# Reshaping an antibody interface against a DUF4177 protein

The target, a DUF4177 domain-containing protein from Mycoplasmatota: MIMYKTEIIKGVKDTKLRSEKLAELINDQAKNGWDFESAIHAHKYDVIAIFKENPSYKLNQDINKGIKKVTSKFNKVVDAINSKE

The starting antibody Fv, numbered sequentially along each chain: VH: DVQLQESGPSLVKPSQTLSLTCSVTGDPITNSFNSWIRKFPGNRLEYMGFVLPGGRPIYNPSLKSRISITRDTSKNQYYLDLNSVTTEDTATYYCANGFLEYWGQGTLVTVSA VL: DIVLTQSPATLSVTPGNSVSLSCRASQSVEDNLHWYQQKSHESPRLLIKYSSSLESGIPSRFSGSGSGTDFTLSINSVETEDFGMYFCQQNYLSPGTFGGGTKLEIK

Computed backbone of the complex, before any changes:
Amino acid sequence: MIMYKTEIIKGVKDTKLRSEKLAELINDQAKNGWDFESAIHAHKYDVIAIFKENPSYKLNQDINKGIKKVTSKFNKVVDAINSKE
Amino acid sequence: DVQLQESGPSLVKPSQTLSLTCSVTGDPITNSFNSWIRKFPGNRLEYMGFVLPGGRPIYNPSLKSRISITRDTSKNQYYLDLNSVTTEDTATYYCANGFLEYWGQGTLVTVSA
Amino acid sequence: DIVLTQSPATLSVTPGNSVSLSCRASQSVEDNLHWYQQKSHESPRLLIKYSSSLESGIPSRFSGSGSGTDFTLSINSVETEDFGMYFCQQNYLSPGTFGGGTKLEIK
Repeated sequence: MIMYKTEIIKGVKDTKLRSEKLAELINDQAKNGWDFESAIHAHKYDVIAIFKENPSYKLNQDINKGIKKVTSKFNKVVDAINSKE
Repeated sequence: DVQLQESGPSLVKPSQTLSLTCSVTGDPITNSFNSWIRKFPGNRLEYMGFVLPGGRPIYNPSLKSRISITRDTSKNQYYLDLNSVTTEDTATYYCANGFLEYWGQGTLVTVSA
Repeated sequence: DIVLTQSPATLSVTPGNSVSLSCRASQSVEDNLHWYQQKSHESPRLLIKYSSSLESGIPSRFSGSGSGTDFTLSINSVETEDFGMYFCQQNYLSPGTFGGGTKLEIK
């Protein structure tokens, strides 16, 4: 199931600065696995943006968690063996 | 200012389709997220779904097999169709615009034999 | 689904006194938590968006705070027009969900 979330840019009157902040938000969300879908102008100078979960990013995170879990179990076994000495 | 008004039947029989219209004035519906929300007896609110400015709907998964949200941009209206209703669908239905900044007055729909 | 739990269910207050309403999320919603007021026979009215941002036209006696899982709506010096239901709502993860509400009533 694909997840969605919203974010807001609050009270930026200057239209150029508002656009720059939206671009920053889009780039920051993309780094965390959230792809820009759409935005609307809200009351006065607010912008509300909706983001869609990137399935490829989520899959990569799940694979990485699995790798860390296996590595952690191996290290615990090694530590237990070594501590008997 | 944006104004919304729900219209449609107040009584629907079980197994039928509940169909409602939201009429919007003051701004094109293509400029906003257009939502349907319902309030059950006992004050429980449920976000049913919404349609993006581009026209793609996003539905509450609990309703996805029964719900359809569509629109007619030339009339500045959007619509709710909820299939196969039961008495548990009795609620006050609201349309809302933006991120729920503007709401219609609500319309009570009773599902009864 | 993210569950929002509001407490107390009912809050009795004498006009002029201040109150705080609680909303707790079942998992972090960051600051994506919004507050609505609904009076009898009226539609919900947005008060606070994104935890603390006061919606235009809402009296300054309303304020919001919190992030993550714990959120508070505060009303400083309650007025008679403030009595009614208050709901919290999240759009952090779909589907958006509402809290069960707090009824603010005259003591």

The site lies mostly on β-strands. The light chain forms backbone hydrogen bonds with target Tyr4 and Thr6, while the heavy chain covers a hydrophobic patch of target Ile40, Ile48 and Ile50.

All structures and effects on binding are computational predictions, not measurements. Each round modifies the parent sequence, meaning the best design so far.

## Round 1

Evaluate heavy-chain R56K + light-chain S94L: better binder, worse binder, or equivalent?

Prediction: Better binder; both substitutions are kept.

Light-chain Leu94 retains the backbone pairing with target Tyr4 and adds packing against Thr6. This may outweigh losing the serine's additional hydrogen bond and the salt bridge from heavy-chain Arg56 to target Glu37.

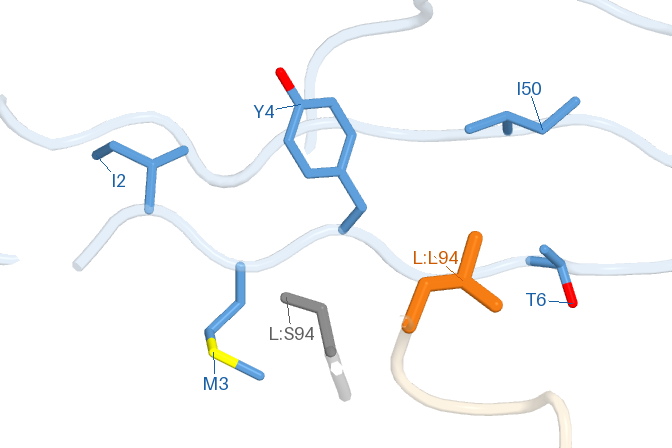
Light-chain S94L, old side chain gray and new orange, with target Tyr4, Thr6 and Ile50 in blue. In every panel, a dashed line is a polar contact in that particular model; the text goes by what most predictions agree on, which may be fewer bonds.

## Round 2

Does heavy-chain I58Q + light-chain Y50F render the antibody less effective at binding?

Prediction: Yes, less effective; the parent sequence stays.

Light-chain Phe50 still meets target Ile8 but loses Lys10. Heavy-chain Gln58 adds a hydrogen bond to the target backbone at Ile2, apparently too little compensation, while heavy-chain Lys56 loses its bond to target Tyr4.

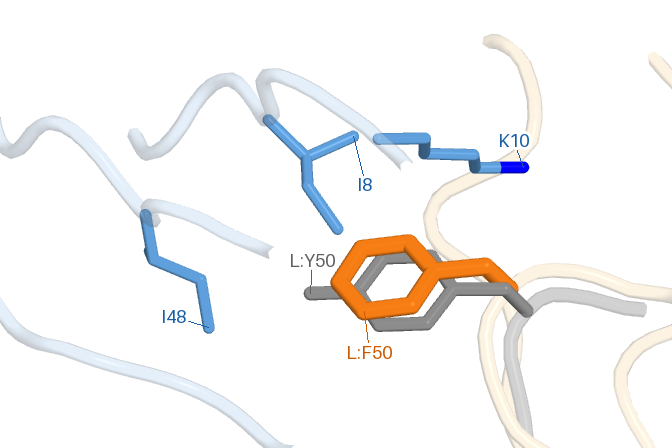
Light-chain Y50F with target Ile8, Lys10 and Ile48.

## Round 3

Does the heavy-chain F99L + light-chain Y92F variant lose affinity?

Prediction: Yes, affinity is lost; neither substitution is kept.

Heavy-chain Phe99 spans target Thr6, Ile40 and Ile48, whereas the smaller leucine reaches only Ile48. Light-chain position 92 also loses its backbone bond to target Thr6. Either loss could matter.

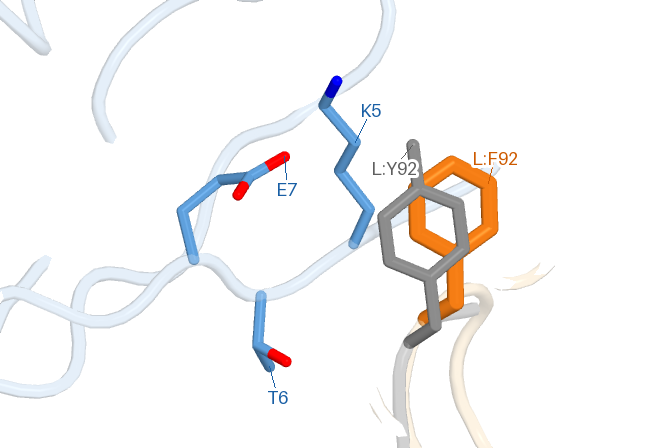
Light-chain Y92F with target Lys5, Thr6 and Glu7.

## Round 4

Evaluate heavy-chain L52Y + K56I: better, worse, or equivalent?

Prediction: Far worse binder; the parent sequence stays.

Heavy-chain Leu52 normally rests against target Glu37 and Ile50, and heavy-chain Lys56 hydrogen-bonds to target Tyr4. The variant cannot be placed reliably, so crowding by tyrosine and loss of that bond are only possible explanations.

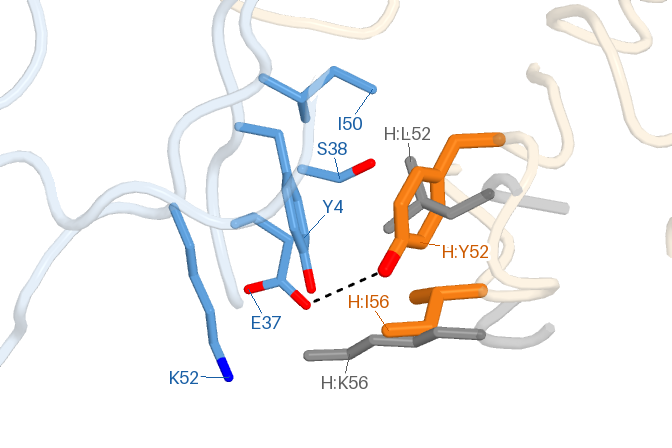
Heavy-chain L52Y + K56I with target Tyr4, Glu37 and Ile50.

## Round 5

Does heavy-chain P53A + F99L make binding less effective?

Prediction: Yes, less effective; both are dropped.

Heavy-chain Ala53 only grazes target Ile40, where proline packed, and heavy-chain Leu99 again keeps only target Ile48. Thinner coverage of the patch probably hurts, although heavy-chain Phe33 picks up target Ile40.

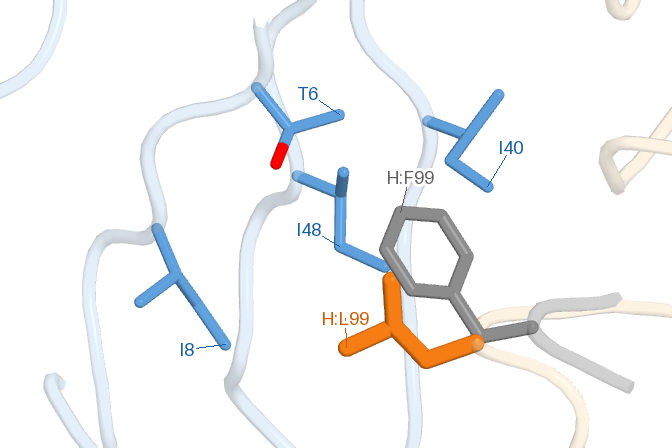
Heavy-chain F99L with target Thr6, Ile40 and Ile48.

## Round 6

Does the light-chain E30H + L93Y variant lose affinity?

Prediction: No, it gains affinity and becomes the parent sequence.

Replacing light-chain Glu30 plausibly relieves repulsion from target Glu7, though the histidine makes no lasting contact. Light-chain Tyr92 now hydrogen-bonds to that glutamate. Light-chain Tyr93 lies against target Met3 and Lys5, as leucine did; its share of the gain is unknown.

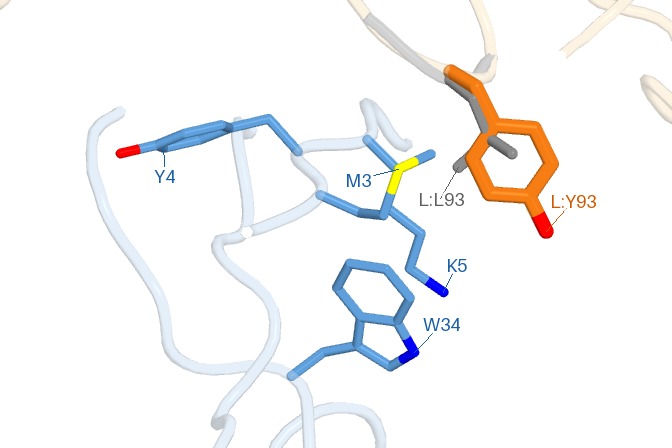
Light-chain L93Y with target Met3, Lys5 and Trp34.

## Round 7

Evaluate heavy-chain S32D + light-chain Y92S: better, worse, or equivalent?

Prediction: Far worse binder; neither is kept.

Light-chain Ser92 preserves the backbone bond to target Thr6 but gives up tyrosine's packing against target Lys5 and hydrogen bond to Glu7. Heavy-chain Asp32, like the serine before it, hardly reaches target Ile40, but its charge may be unwelcome near that nonpolar surface.

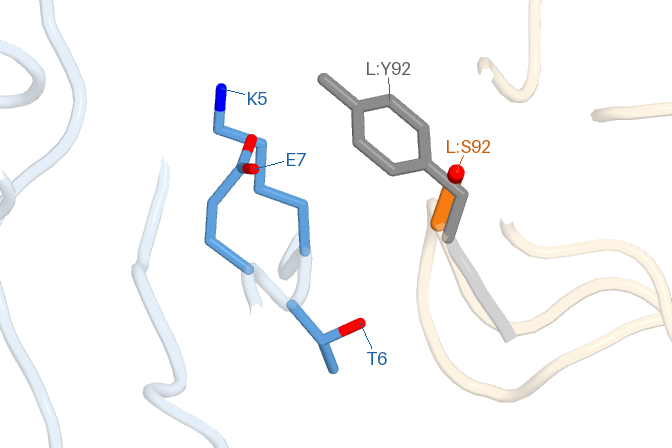
Light-chain Y92S with target Lys5, Thr6 and Glu7.

## Round 8

Does heavy-chain F33W + light-chain Y50L render the binder less effective?

Prediction: Yes, less effective; the parent sequence stays.

Heavy-chain Trp33 keeps target Ile40 and Ile50 and adds Thr6, while light-chain Leu50 retains target Ile8 and Lys10. The contacts do not explain the decline.

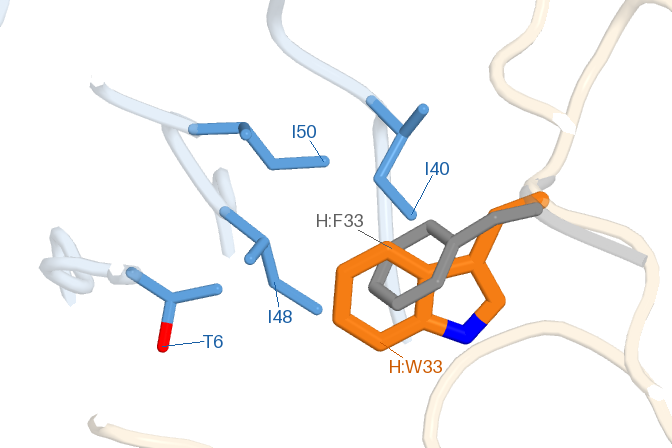
Heavy-chain F33W with target Thr6, Ile40 and Ile50.

## Round 9

Does the heavy-chain G98F + F99A variant lose affinity?

Prediction: No, it gains affinity; both carry forward.

The aromatic ring moves one position along CDR-H3. Heavy-chain Phe98 covers target Thr6, Ile48 and Ile50, where glycine had no stable contact, while heavy-chain Ala99 releases target Ile40 and Ala42 and only brushes Ile48. Given the F99L rounds, the patch seems to favor a ring from this loop, perhaps best presented from position 98.

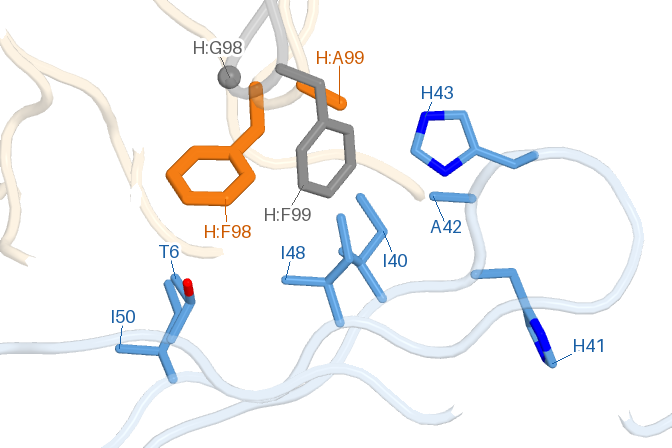
Heavy-chain G98F + F99A with target Thr6, Ile40, Ile48 and Ile50.

## Round 10

Evaluate heavy-chain I58V + light-chain Y50F: better, worse, or equivalent?

Prediction: Worse binder; both are dropped.

Heavy-chain Val58 still meets target Tyr4, and light-chain Phe50 keeps target Ile8 and Lys10. Only the packing of heavy-chain Leu52 against target Ser38 disappears, leaving the cause unclear.

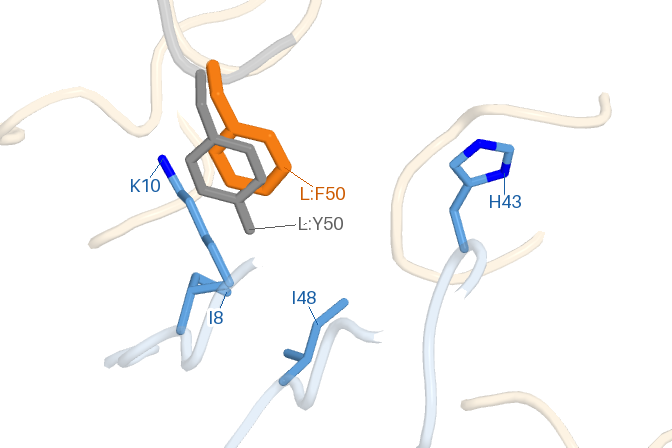
Light-chain Y50F with target Ile8, Lys10 and His43.

## Round 11

Does heavy-chain P28S + N34W + P53T + I58L make binding less effective?

Prediction: No, more effective; all four join the parent sequence.

Heavy-chain Thr53 hydrogen-bonds to target Ser38, which proline only skimmed. Heavy-chain Leu58 maintains packing against target Tyr4, and heavy-chain positions 28 and 34 have no persistent target contact before or after. The new bond may help, but indirect effects on loop shape could too.

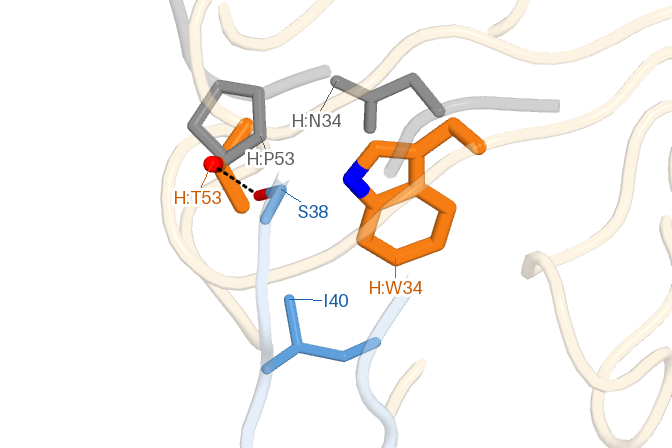
Heavy-chain P53T + N34W with target Ser38 and Ile40.

## Round 12

Does the light-chain Y50K + L94P variant lose affinity?

Prediction: Yes, much affinity is lost; neither is kept.

Proline has no backbone NH, and light-chain Pro94 loses the backbone bond to target Tyr4, a likely anchor, along with packing against Ile50. Light-chain Lys50 trades contact with target Ile8 and Lys10 for a salt bridge to Asp46.

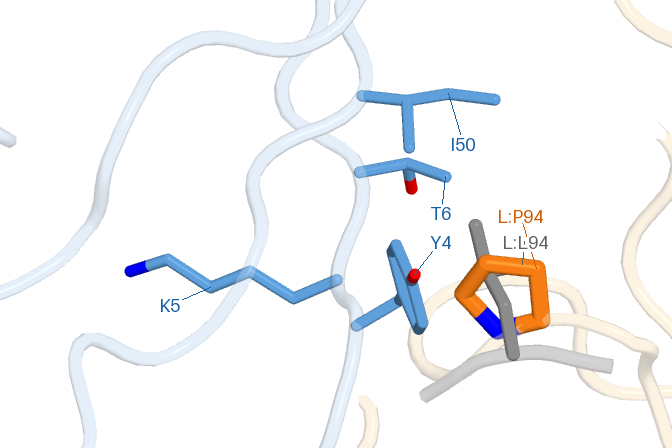
Light-chain L94P with target Tyr4, Lys5, Thr6 and Ile50.

## Round 13

Evaluate heavy-chain L58R + light-chain L94D: better, worse, or equivalent?

Prediction: Far worse binder; the parent sequence stays.

Both leucines press against target Tyr4. Neither charged replacement holds a contact, the backbone bond to that tyrosine disappears, and the antibody shifts position. This suggests that target Tyr4 needs nonpolar neighbors here.

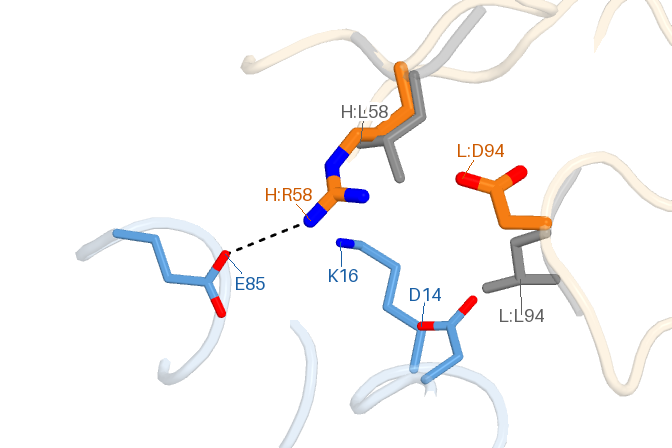
Heavy-chain L58R + light-chain L94D with target Asp14, Lys16 and Glu85, the old binder superimposed on the new pose.

## Round 14

Does heavy-chain F33V + F50W render the binder less effective?

Prediction: Yes, less effective; both are dropped.

Heavy-chain Phe33 covers target Ser38, Ala39, Ile40 and Ile50, but valine reaches only Ile40. Heavy-chain Trp50 loses phenylalanine's contact with target Ile50. Reduced hydrophobic packing is the likely cost.

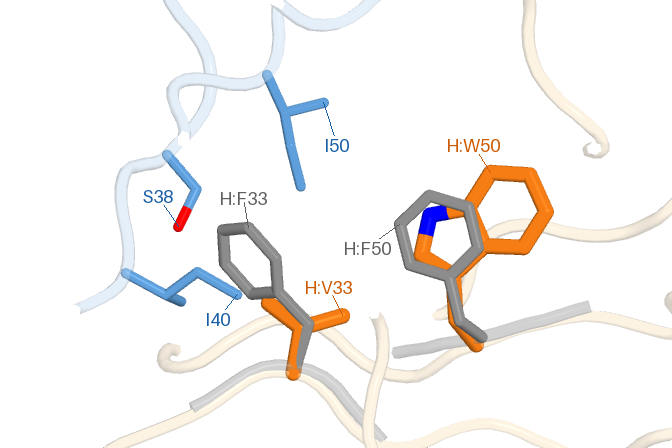
Heavy-chain F33V + F50W with target Ser38, Ile40 and Ile50, the old binder superimposed on the new pose.

## Round 15

Does the variant with heavy-chain F33E + K56F and light-chain D31Q + K49N lose affinity?

Prediction: Yes, affinity is lost; none is kept.

Heavy-chain Glu33 hydrogen-bonds to target Ser38 but abandons Ala39 and Ile50. Salt bridges vanish between heavy-chain Lys56 and target Glu37, and between light-chain Asp31 and target Lys10. Light-chain Asn49 bonds to that lysine and packs against target His43, apparently without making up the difference.

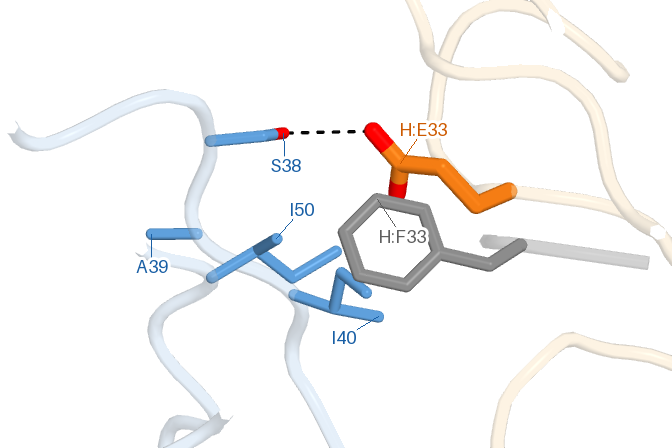
Heavy-chain F33E with target Ser38, Ala39, Ile40 and Ile50.

## Round 16

Evaluate heavy-chain N31R + light-chain Y92W: better, worse, or equivalent?

Prediction: Worse binder; the parent sequence stays.

Light-chain Trp92 keeps the backbone bond to target Thr6 and lies against Lys5 and Glu7, but loses tyrosine's hydrogen bonds to both. Heavy-chain position 31 stays at the fringe of target Ile40, so the missing hydroxyl is a plausible, unproven cause.

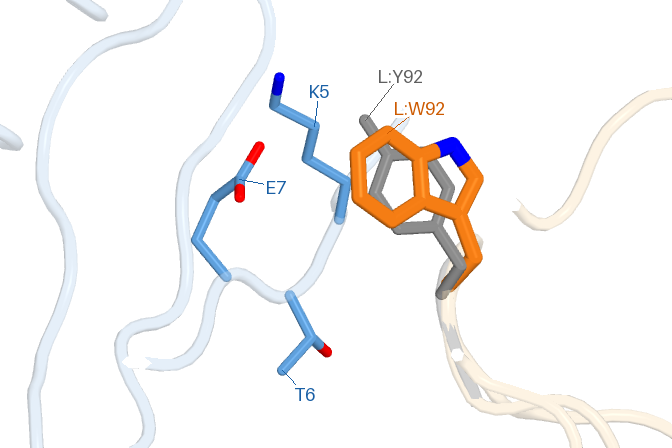
Light-chain Y92W with target Lys5, Thr6 and Glu7.

## Which design comes out best?

The round 11 design combines the substitutions from rounds 1, 6, 9 and 11. It has a confidently modelled interface and is predicted to bind far better than the start.

Its sequence: VH: DVQLQESGPSLVKPSQTLSLTCSVTGDSITNSFWSWIRKFPGNRLEYMGFVLTGGKPLYNPSLKSRISITRDTSKNQYYLDLNSVTTEDTATYYCANFALEYWGQGTLVTVSA VL: DIVLTQSPATLSVTPGNSVSLSCRASQSVHDNLHWYQQKSHESPRLLIKYSSSLESGIPSRFSGSGSGTDFTLSINSVETEDFGMYFCQQNYYLPGTFGGGTKLEIK

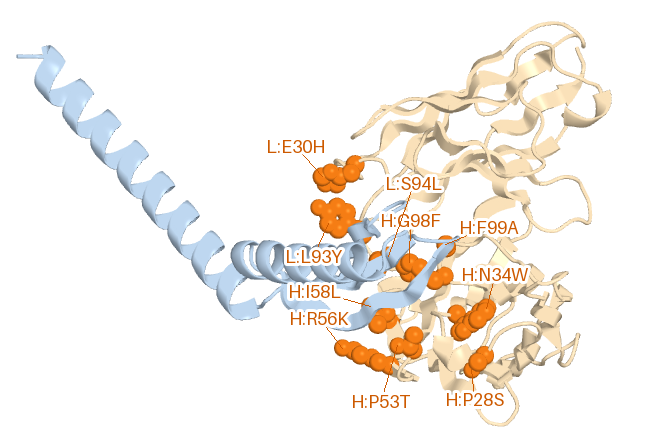
The final complex, target pale blue and binder pale orange, with side chains that differ from the start as orange spheres.

## What does this target want from a binder?

Substitutions always come in groups here, so single-position preferences are inferences.

Along the target's Tyr4–Glu7 strand, the predictions favor backbone pairing from light-chain positions 92 and 94. Tyrosine suits 92, adding hydrogen bonds to target Lys5 and Glu7, while leucines at light-chain 94 and heavy-chain 58 flank target Tyr4. Beside target Ile8 and Lys10, they favor keeping light-chain Tyr50.

Over the isoleucine patch, they favor phenylalanines at heavy-chain 33, 50 and 98. At the rim, they favor matched polar partners: heavy-chain Thr53 for target Ser38, heavy-chain Lys56 for target Tyr4 and Glu37, and light-chain Asp31 for target Lys10.

They disfavor charges in place of the hydrophobic contacts, an acidic residue near target Glu7, proline at light-chain 94, and removing a ring from the patch without supplying another.